# Tuning an antibody against an archaeal PRC-barrel protein

Target, a PRC-barrel domain-containing protein from Archaea: MVKLILARQLAGRKLITNDGEEIGRLVDILINEKNGKLETLVVEPNPDNLTMRKMKKEEGLVYIPYTAILAASDYVIVDKKSFM

Starting antibody Fv: VH: QVQLVQSGAEVKKPGASVKVSCKASGYTFTHRHINWVRQAPGQGLEWIGVINPMNGMTWLDQKFKDRVTITVDKSTSTAYMELSSLRSEDTAVYYCARLPNRVVPSAYWGQGTLVTVSS VL: EIVLTQSPATLSLSPGERATLSCRASESLLDDDFNYLNWFQQKPGQPPKLLIHAASSLASGVPSRFSGSGSGTDFTLTISSLEPEDFAVYFCQQFGTKIHTFGGGTKVEIK

Folding the sequences together gives this model.
């Protein structure tokens, strides 16, 4: 319950890389139900971002490891090297 | 491009078991749940259960809890549903499906597997 | 378990008429401004086809004569002017919990 509430609080936030690129918007988080760990960020990509143009897309969405998160506030800051 | 391809039709006697396979392609298998749904001839849709391929965790309708086992093989991107202690009323078309979630508004169904249970 | 009750069981209409199908949930499907209800169409010998996602969002490739409305426990599928290919069975489906359910279906048939 608590982890699900936290995932919903992060939904809709913009993702920015550690070098300042706006890569998209967080739309969902995949959770491991056995242990409550956050596994994967589901991202609606910024179509104008060159990094995201190269990423594999599934129905227009990009999947990034949760471990790429560096910080979360009004924006979700991600480590570019963790998902390229 | 997303495709769910099921194993072929089965004819079984009462008391036997059946195992239906569902091979997924066109997406990363662990990103989405696989549902199992059946439909008896001339009847409505009956949800059986769902599996998270990432960890193998399942949720089953109470009606099937003691007779259904749902599993996955991640290496082949294949889900399985096994129904035991078959009865004539288990005669139905069995579907695997990737149903919509909150963010992905698409559905993909397998072609269906007819299981006929006759004495 | 969340029970979905569809009415009527059978709707006998002519092409060009308006069809109104009801789905009622035993508990609210609304959470965080999102309704966990889908509509499917099924023709004989075919798997179901998604028509409406999240109560009101038209699925890709579905004609605009289909629309969904309602919230919470009361949901409606409307076909503004029936075409010959619309005579089929329609199911609502809830996904508000890990245990999903389908309604019993409404058969739309030629009068």
């Amino acid at each position: 319950m608590v982890k699900l509430i936290l995932a919903r609080q992060l939904a809709g936030r913009k993702l920015i890389t550690n070098d300042g690129e706006e890569i998209g918007r967080l739309v969902d988080i995949l959770i491991n139900e056995k242990n409550g760990k956050l596994e994967t960020l589901v991202v609606e990509p910024n179509p104008d971002n060159l990094t995201m143009r190269k990423m594999k897309k599934e129905e227009g969405l990009v999947y990034i490891p949760y471990t790429a998160i560096l910080a979360a506030s009004d924006y979700v800051i991600v480590d570019k090297k963790s998902f390229m | 491009q997303v495709q769910l391809v099921q194993s072929g039709a089965e004819v079984k006697k009462p008391g036997a078991s059946v195992k239906v396979s569902c091979k997924a392609s066109g997406y990363t298998f662990t990103h989405r749940h696989i549902n199992w749904v059946r439909q008896a001839p001339g009847q409505g849709l009956e949800w059986i259960g769902v599996i998270n391929p990432m960890n193998g965790m399942t949720w089953l309708d109470q009606k099937f809890k003691d007779r259904v086992t749902i599993t996955v093989d991640k290496s082949t991107s294949t889900a399985y549903m096994e129904l035991s202690s078959l009865r004539s009323e288990d005669t139905a078309v069995y579907y695997c499906a990737r149903l919509p979630n909150r963010v992905v508004p698409s559905a993909y169904w397998g072609q269906g597997t007819l299981v006929t249970v006759s004495s | 378990e969340i029970v979905l009750t569809q009415s009527p069981a059978t709707l006998s209409l002519s092409p060009g008429e308006r069809a109104t199908l009801s789905c009622r949930a035993s508990e609210s499907l609304l959470d965080d401004d999102f309704n966990y209800l889908n509509w499917f169409q099924q023709k004989p010998g075919q798997p179901p086809k998604l028509l409406i996602h999240a109560a009101s969002s038209l699925a890709s490739g579905v004609p605009s004569r289909f629309s969904g409305s309602g919230s919470g426990t009361d949901f409606t599928l409307t076909i503004s002017s029936l075409e010959p290919e619309d005579f089929a069975v329609y199911f609502c489906q809830q996904f508000g919990t890990k245990i999903h359910t389908f309604g019993g279906g409404t058969k739309v048939e030629i009068k």

The site combines target strand residues Val27, Asp28, Leu30, Ile31, Glu39 and Tyr63 with loop residues Asn32, Glu33, Lys34, Glu58, Glu59 and Leu61. HC and LC denote the antibody's heavy and light chains, each numbered sequentially. Each trial mutates the template, the best design so far. All structures and binding effects here are computed predictions, not laboratory measurements.

## Trial 1: HC Met54→Ile

Problem: HC Met54, in CDR-H2, lies against target Asn32 and Glu39. What does branched isoleucine do here?

Solution: The modelled interaction is essentially unchanged, and the template stays. Isoleucine keeps both contacts, while HC Asn52 gains a hydrogen bond to the target Ile31 backbone and HC Asn55 settles against target Asn32. Either hydrophobic shape seems to fit.

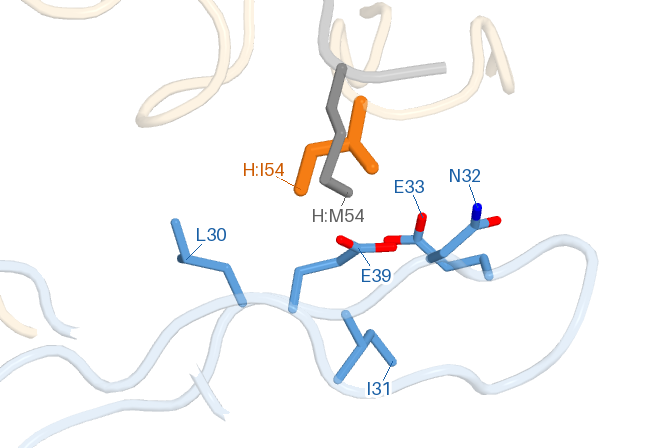
HC Met54→Ile near target Asn32 and Glu39, with the old side chain gray, the new one orange and target residues blue. These views use one predicted model apiece and draw its polar contacts as dashes; the discussion ignores those that don't recur across predictions.

## Trial 2: LC Asp31→Ser

Problem: LC Asp31, in CDR-L1, grazes target Arg8. How does small, neutral serine compare?

Solution: The mutation is predicted to stabilize the complex and enters the template. Serine makes no lasting target contact, so contacts do not explain the gain. Shedding negative charge near an acidic site may help.

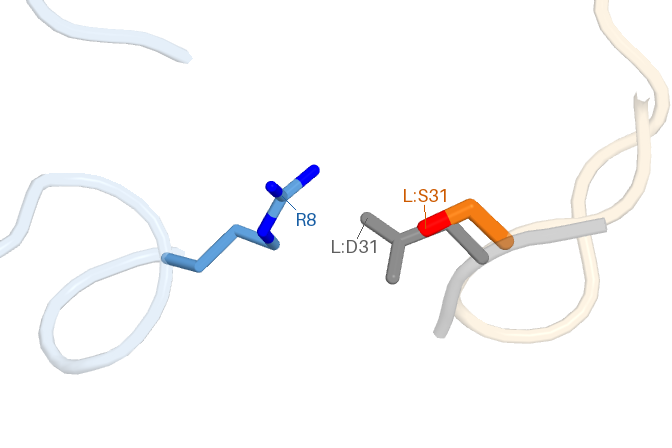
LC Asp31→Ser with target Arg8.

## Trial 3: HC Tyr108→Ser

Problem: HC Tyr108, in CDR-H3, makes only light contact with target Glu59. What follows from replacing it with serine?

Solution: The variant underperforms in silico and is dropped. Serine has no stable target contact, and HC Ser106 loses its hydrogen bond to Glu59, although HC Val104 now lies against that glutamate. The ring may help organize the loop around it.

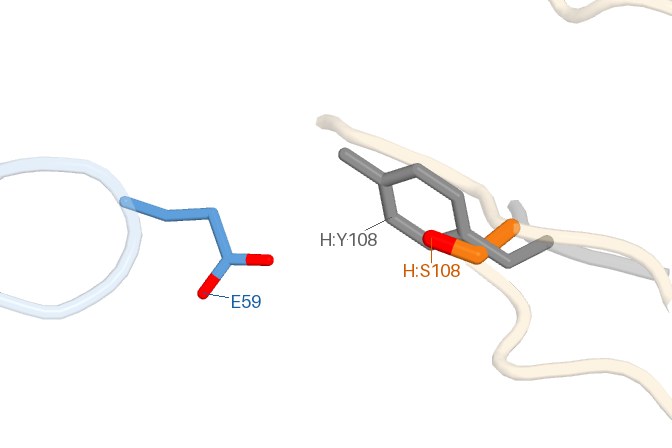
HC Tyr108→Ser with target Glu59.

## Trial 4: HC Val103→Tyr

Problem: HC Val103, in CDR-H3, rests on target Val27 and Asp28. How does a large aromatic residue fare?

Solution: This is a predicted loss, so valine stays. Tyrosine touches the same residues, suggesting that its bulk adds nothing useful and is harder to accommodate against the strand.

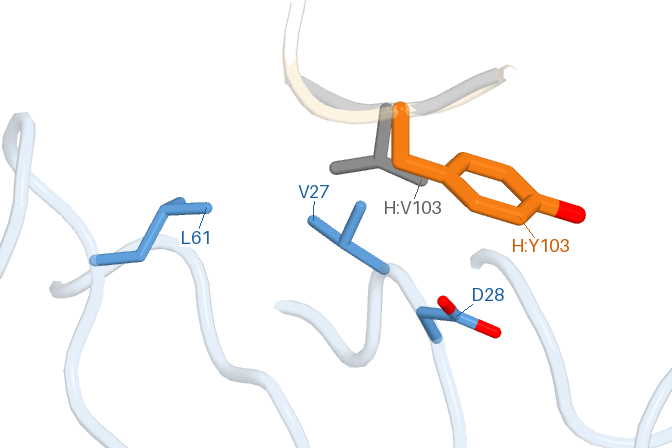
HC Val103→Tyr with target Val27, Asp28 and Leu61.

## Trial 5: HC Arg98→Gln

Problem: HC Arg98, at the base of CDR-H3, forms a salt bridge with target Glu59. What happens with neutral glutamine?

Solution: The variant scores far below the template and is discarded. No reliable binding arrangement emerges. Glutamine can donate hydrogen bonds but cannot form a salt bridge, which probably removes an anchor.

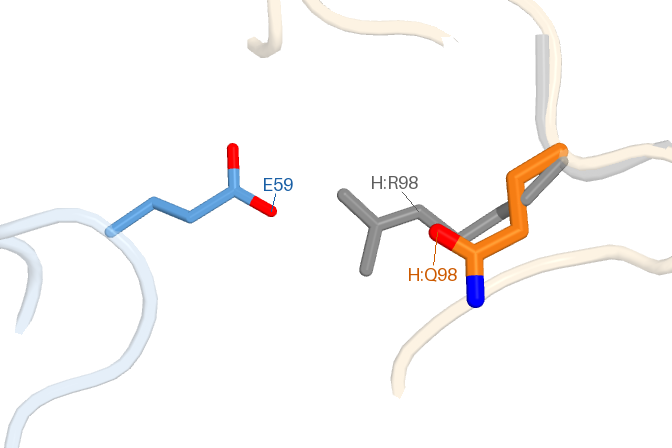
HC Arg98→Gln, overlaid on the template's pose, with target Glu59.

## Trial 6: HC Arg98→Lys

Problem: Lysine shares the positive charge with which HC Arg98 engages target Glu59. How does the exchange fare?

Solution: The modelled interaction gets much weaker, and arginine stays. Lysine keeps the salt bridge and HC Val104 gains contact with Glu59, but target Glu33 loses both its packing with HC Trp59 and its salt bridge with LC Lys98. Arginine's reach and flat, hydrogen-bonding guanidinium group may position the antibody in a way that charge alone cannot.

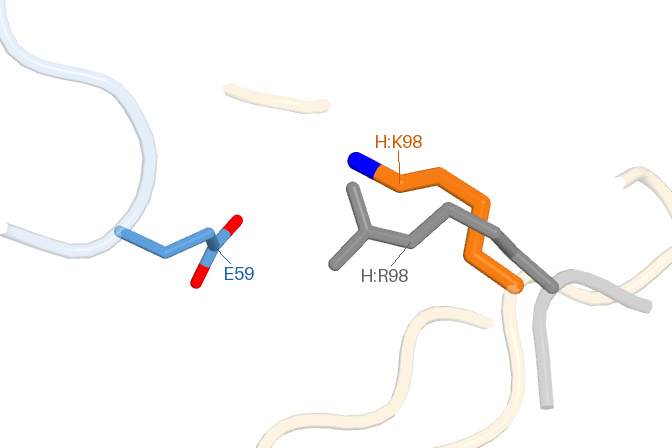
HC Arg98→Lys with target Glu59.

## Trial 7: HC His33→Val and HC Asn52→His

Problem: HC His33, in CDR-H1, brushes target Glu33, while HC Asn52, in CDR-H2, hydrogen-bonds to it. What do valine and histidine, respectively, do there?

Solution: The pair brings a large predicted loss and is rejected. The complex cannot be modelled with confidence. Disturbing the polar surroundings of Glu33 is a plausible cause, but neither mutation can be blamed individually.

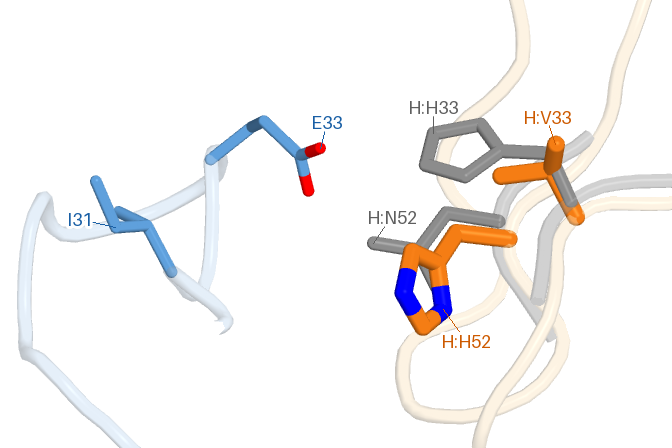
HC His33→Val and Asn52→His, overlaid on the template's pose, with target Ile31 and Glu33.

## Trial 8: LC Asp33→Gly and LC Gly96→Lys

Problem: Neither LC Asp33, in CDR-L1, nor LC Gly96, in CDR-L3, consistently touches the target. What is the effect of glycine at the first and lysine at the second?

Solution: The double mutant outperforms the template in silico and replaces it. Neither new residue makes lasting target contact. A more positive light chain or altered loop shapes could be responsible, and the credit cannot be divided.

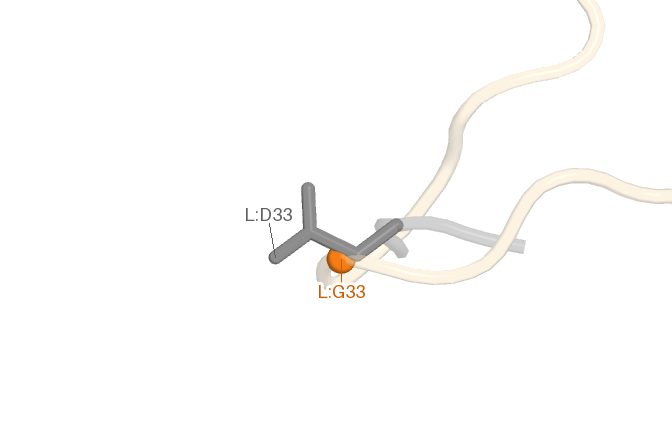
LC Asp33→Gly, with no target residue near enough to draw.

## Trial 9: HC His31→Val

Problem: HC His31, in CDR-H1, hydrogen-bonds to target Glu58 and leans on target Tyr63. How does nonpolar valine compare?

Solution: Valine is predicted to destabilize the complex, so histidine remains. The new side chain touches target Leu30 and Tyr63 but cannot hydrogen-bond to Glu58. Packing alone apparently does not compensate.

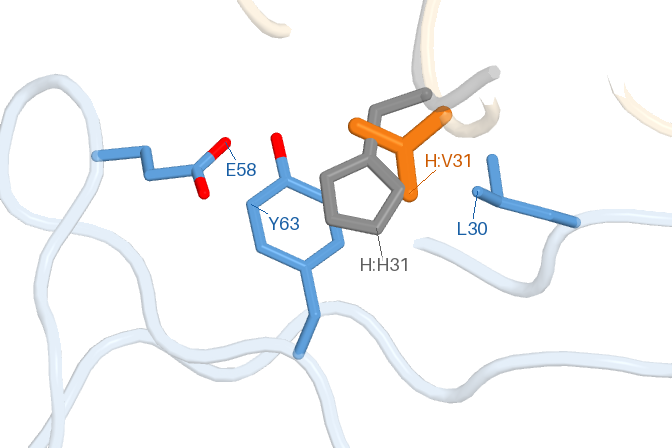
HC His31→Val with target Leu30, Glu58 and Tyr63.

## Trial 10: HC Arg98→Lys

Problem: HC Arg98 still pairs with target Glu59. How does lysine fare alongside the updated light chain?

Solution: It scores below the template, less severely than before, and is set aside. The salt bridge persists and HC Val104 again meets Glu59, this time with no contacts lost elsewhere. This supports a preference for arginine's geometry.

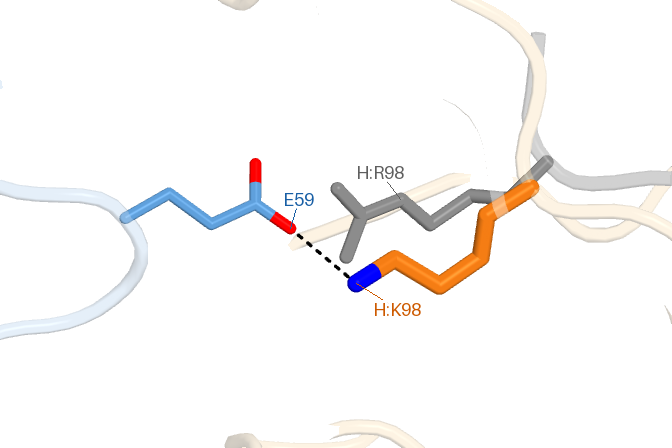
HC Arg98→Lys with target Glu59.

## Trial 11: HC Val104→Ile

Problem: HC Val104, in CDR-H3, skims target Glu59 and Leu61. What does isoleucine's extra carbon do?

Solution: Predicted binding holds level, and the template is unchanged. Isoleucine sits against Leu61, but this added hydrophobic contact seems too modest to matter.

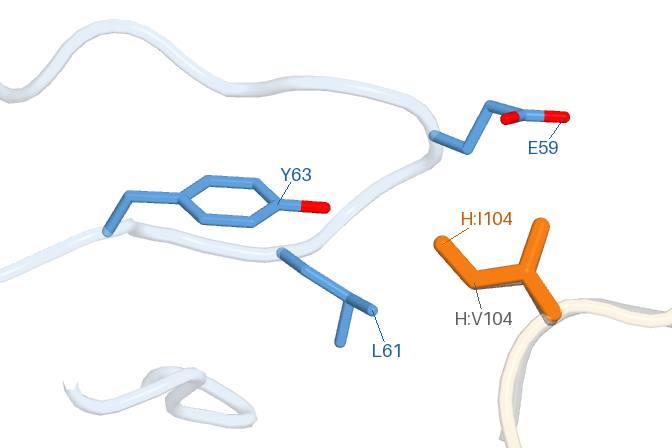
HC Val104→Ile with target Glu59, Leu61 and Tyr63.

## Trial 12: HC Arg102→Tyr

Problem: HC Arg102, in CDR-H3, has no persistent target partner. What happens with tyrosine?

Solution: The modelled interaction gets weaker, so arginine is retained. Tyrosine finds no partner either, leaving the loss unexplained by contacts. Arginine may offer long-range attraction to the acidic site or support the loop's shape.

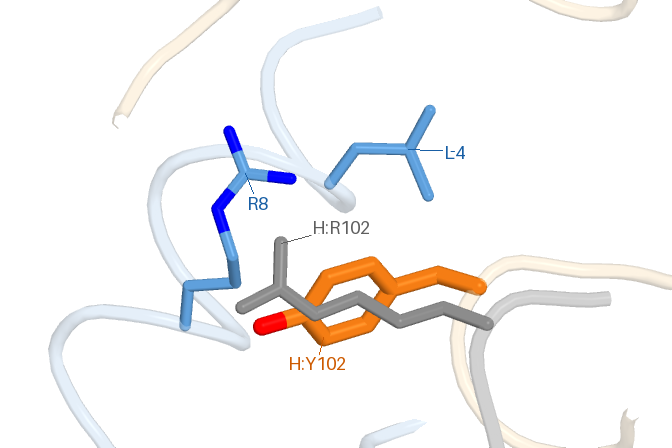
HC Arg102→Tyr with target Leu4 and Arg8.

## Trial 13: HC Val103→Thr

Problem: HC Val103 covers target Val27 and Asp28. How does threonine, similar in shape but polar, compare?

Solution: The two are about even in silico, and valine stays. Threonine keeps only the Asp28 contact. Taken with the tyrosine result, this suggests that compact size matters more here than hydrophobicity.

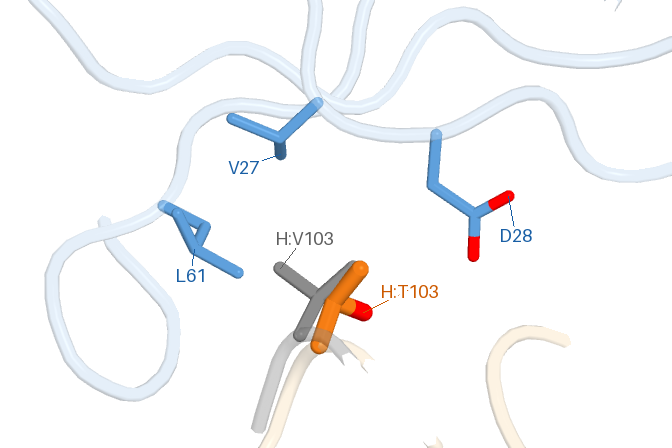
HC Val103→Thr with target Val27, Asp28 and Leu61.

## Trial 14: LC Tyr36→Phe

Problem: LC Tyr36, in CDR-L1, makes no regular target contact. What does removing its hydroxyl do?

Solution: There is no clear predicted gain or loss, so the template stands. Phenylalanine also stays clear of the target, and the hydroxyl appears dispensable.

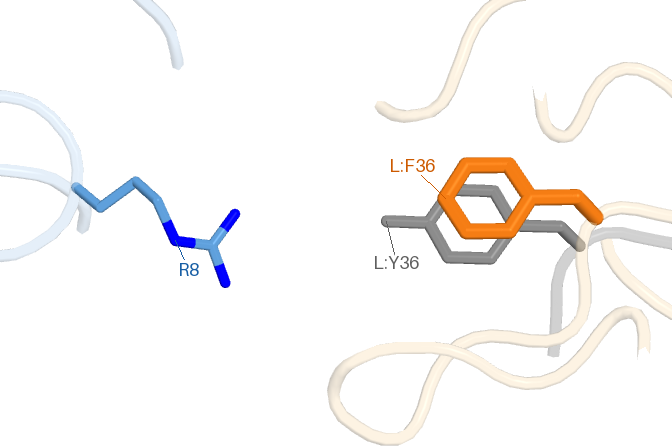
LC Tyr36→Phe with target Arg8.

## Trial 15: HC His31→Gly and HC Val104→Ala

Problem: HC His31 engages target Glu58 and Tyr63, while HC Val104 grazes target Glu59 and Leu61. What follows from shrinking them to glycine and alanine, respectively?

Solution: The variant underperforms badly in silico and is discarded. It yields no dependable model of the complex. Losing histidine plausibly contributes, given Trial 9, but neither mutation is isolated.

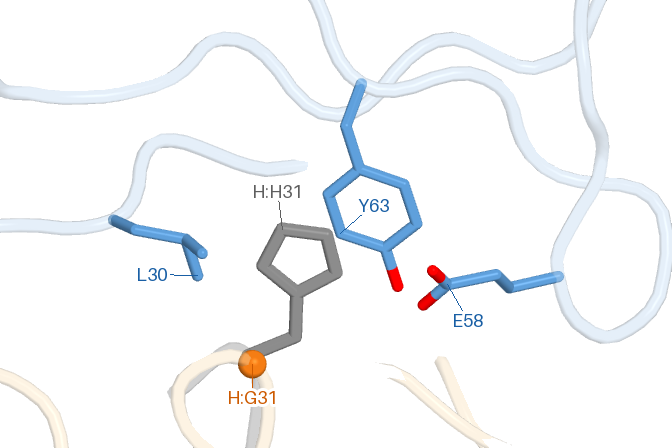
HC His31→Gly, overlaid on the template's pose, with target Leu30, Glu58 and Tyr63.

## Trial 16: HC Asn55→Asp

Problem: HC Asn55, in CDR-H2, hydrogen-bonds to target Asn32 and Glu33, rests against target Asn32 and Lys34, and shares a backbone hydrogen bond with Lys34. How does negatively charged aspartate fare?

Solution: The modelled interaction gets stronger, and this becomes the template. Aspartate keeps the packing and the backbone bond, while its side chain now hydrogen-bonds to the backbone of Glu33 and Lys34. A carboxylate accepts hydrogen bonds well from backbone NH groups, which probably outweighs repulsion from the nearby Glu33 side chain.

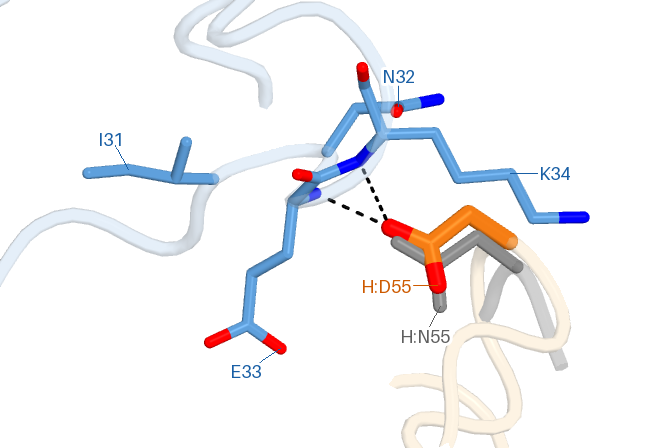
HC Asn55→Asp with target Asn32, Glu33 and Lys34.

## Trial 17: HC Asn101→Ser

Problem: HC Asn101, in CDR-H3, lightly touches target Asp28. What changes with the shorter serine?

Solution: The variant scores on a par with the template and is not adopted. The contact disappears, suggesting that it contributed little.

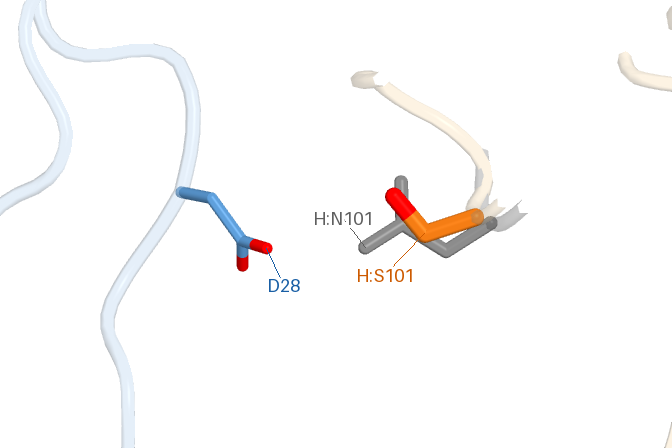
HC Asn101→Ser with target Asp28.

## Trial 18: HC His33→Lys

Problem: HC His33 now hydrogen-bonds to target Glu33. What does positively charged lysine do there?

Solution: Predicted stability is about the same, so histidine stays. Lysine forms a salt bridge with Glu33, and HC Met54 gains contact with target Leu30. The cost of desolvating and ordering lysine may cancel those benefits.

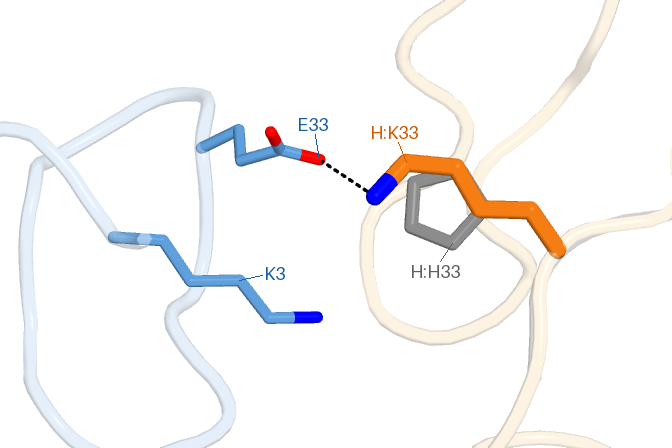
HC His33→Lys with target Lys3 and Glu33.

## The final design

The best design, from Trial 16, carries LC Asp31→Ser, LC Asp33→Gly, LC Gly96→Lys and HC Asn55→Asp. It scores far above the starting antibody in silico, with a confidently predicted interface.

Final sequence: VH: QVQLVQSGAEVKKPGASVKVSCKASGYTFTHRHINWVRQAPGQGLEWIGVINPMDGMTWLDQKFKDRVTITVDKSTSTAYMELSSLRSEDTAVYYCARLPNRVVPSAYWGQGTLVTVSS VL: EIVLTQSPATLSLSPGERATLSCRASESLLSDGFNYLNWFQQKPGQPPKLLIHAASSLASGVPSRFSGSGSGTDFTLTISSLEPEDFAVYFCQQFKTKIHTFGGGTKVEIK

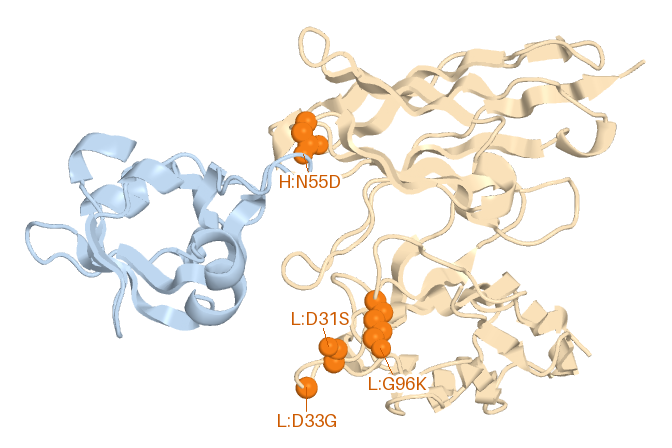
The final complex, with the target pale blue, the antibody pale orange and side chains that differ from the start as orange spheres.

## What this target wants

The predictions favor polar partners for three target glutamates. Glu59 pairs best with arginine at HC 98, supported by hydrogen bonds from HC Ser106 and Tyr108. Glu58 takes hydrogen bonds from HC Thr28 and His31, whose ring also meets target Leu30 and Tyr63. Glu33 is held by HC Asn52, histidine or lysine at HC 33, and LC Lys98, with HC Met57 and Trp59 packed alongside.

The backbone of target Glu33 and Lys34 favors aspartate at HC 55. Methionine or isoleucine suits HC 54, and compact valine or threonine suits HC 103. A less acidic light chain fares better in the models, though the mechanism is uncertain.

The predictions argue against replacing HC Arg98, even with lysine, removing the HC His31 or Tyr108 rings, putting tyrosine at HC 102 or 103, and combining valine at HC 33 with histidine at HC 52.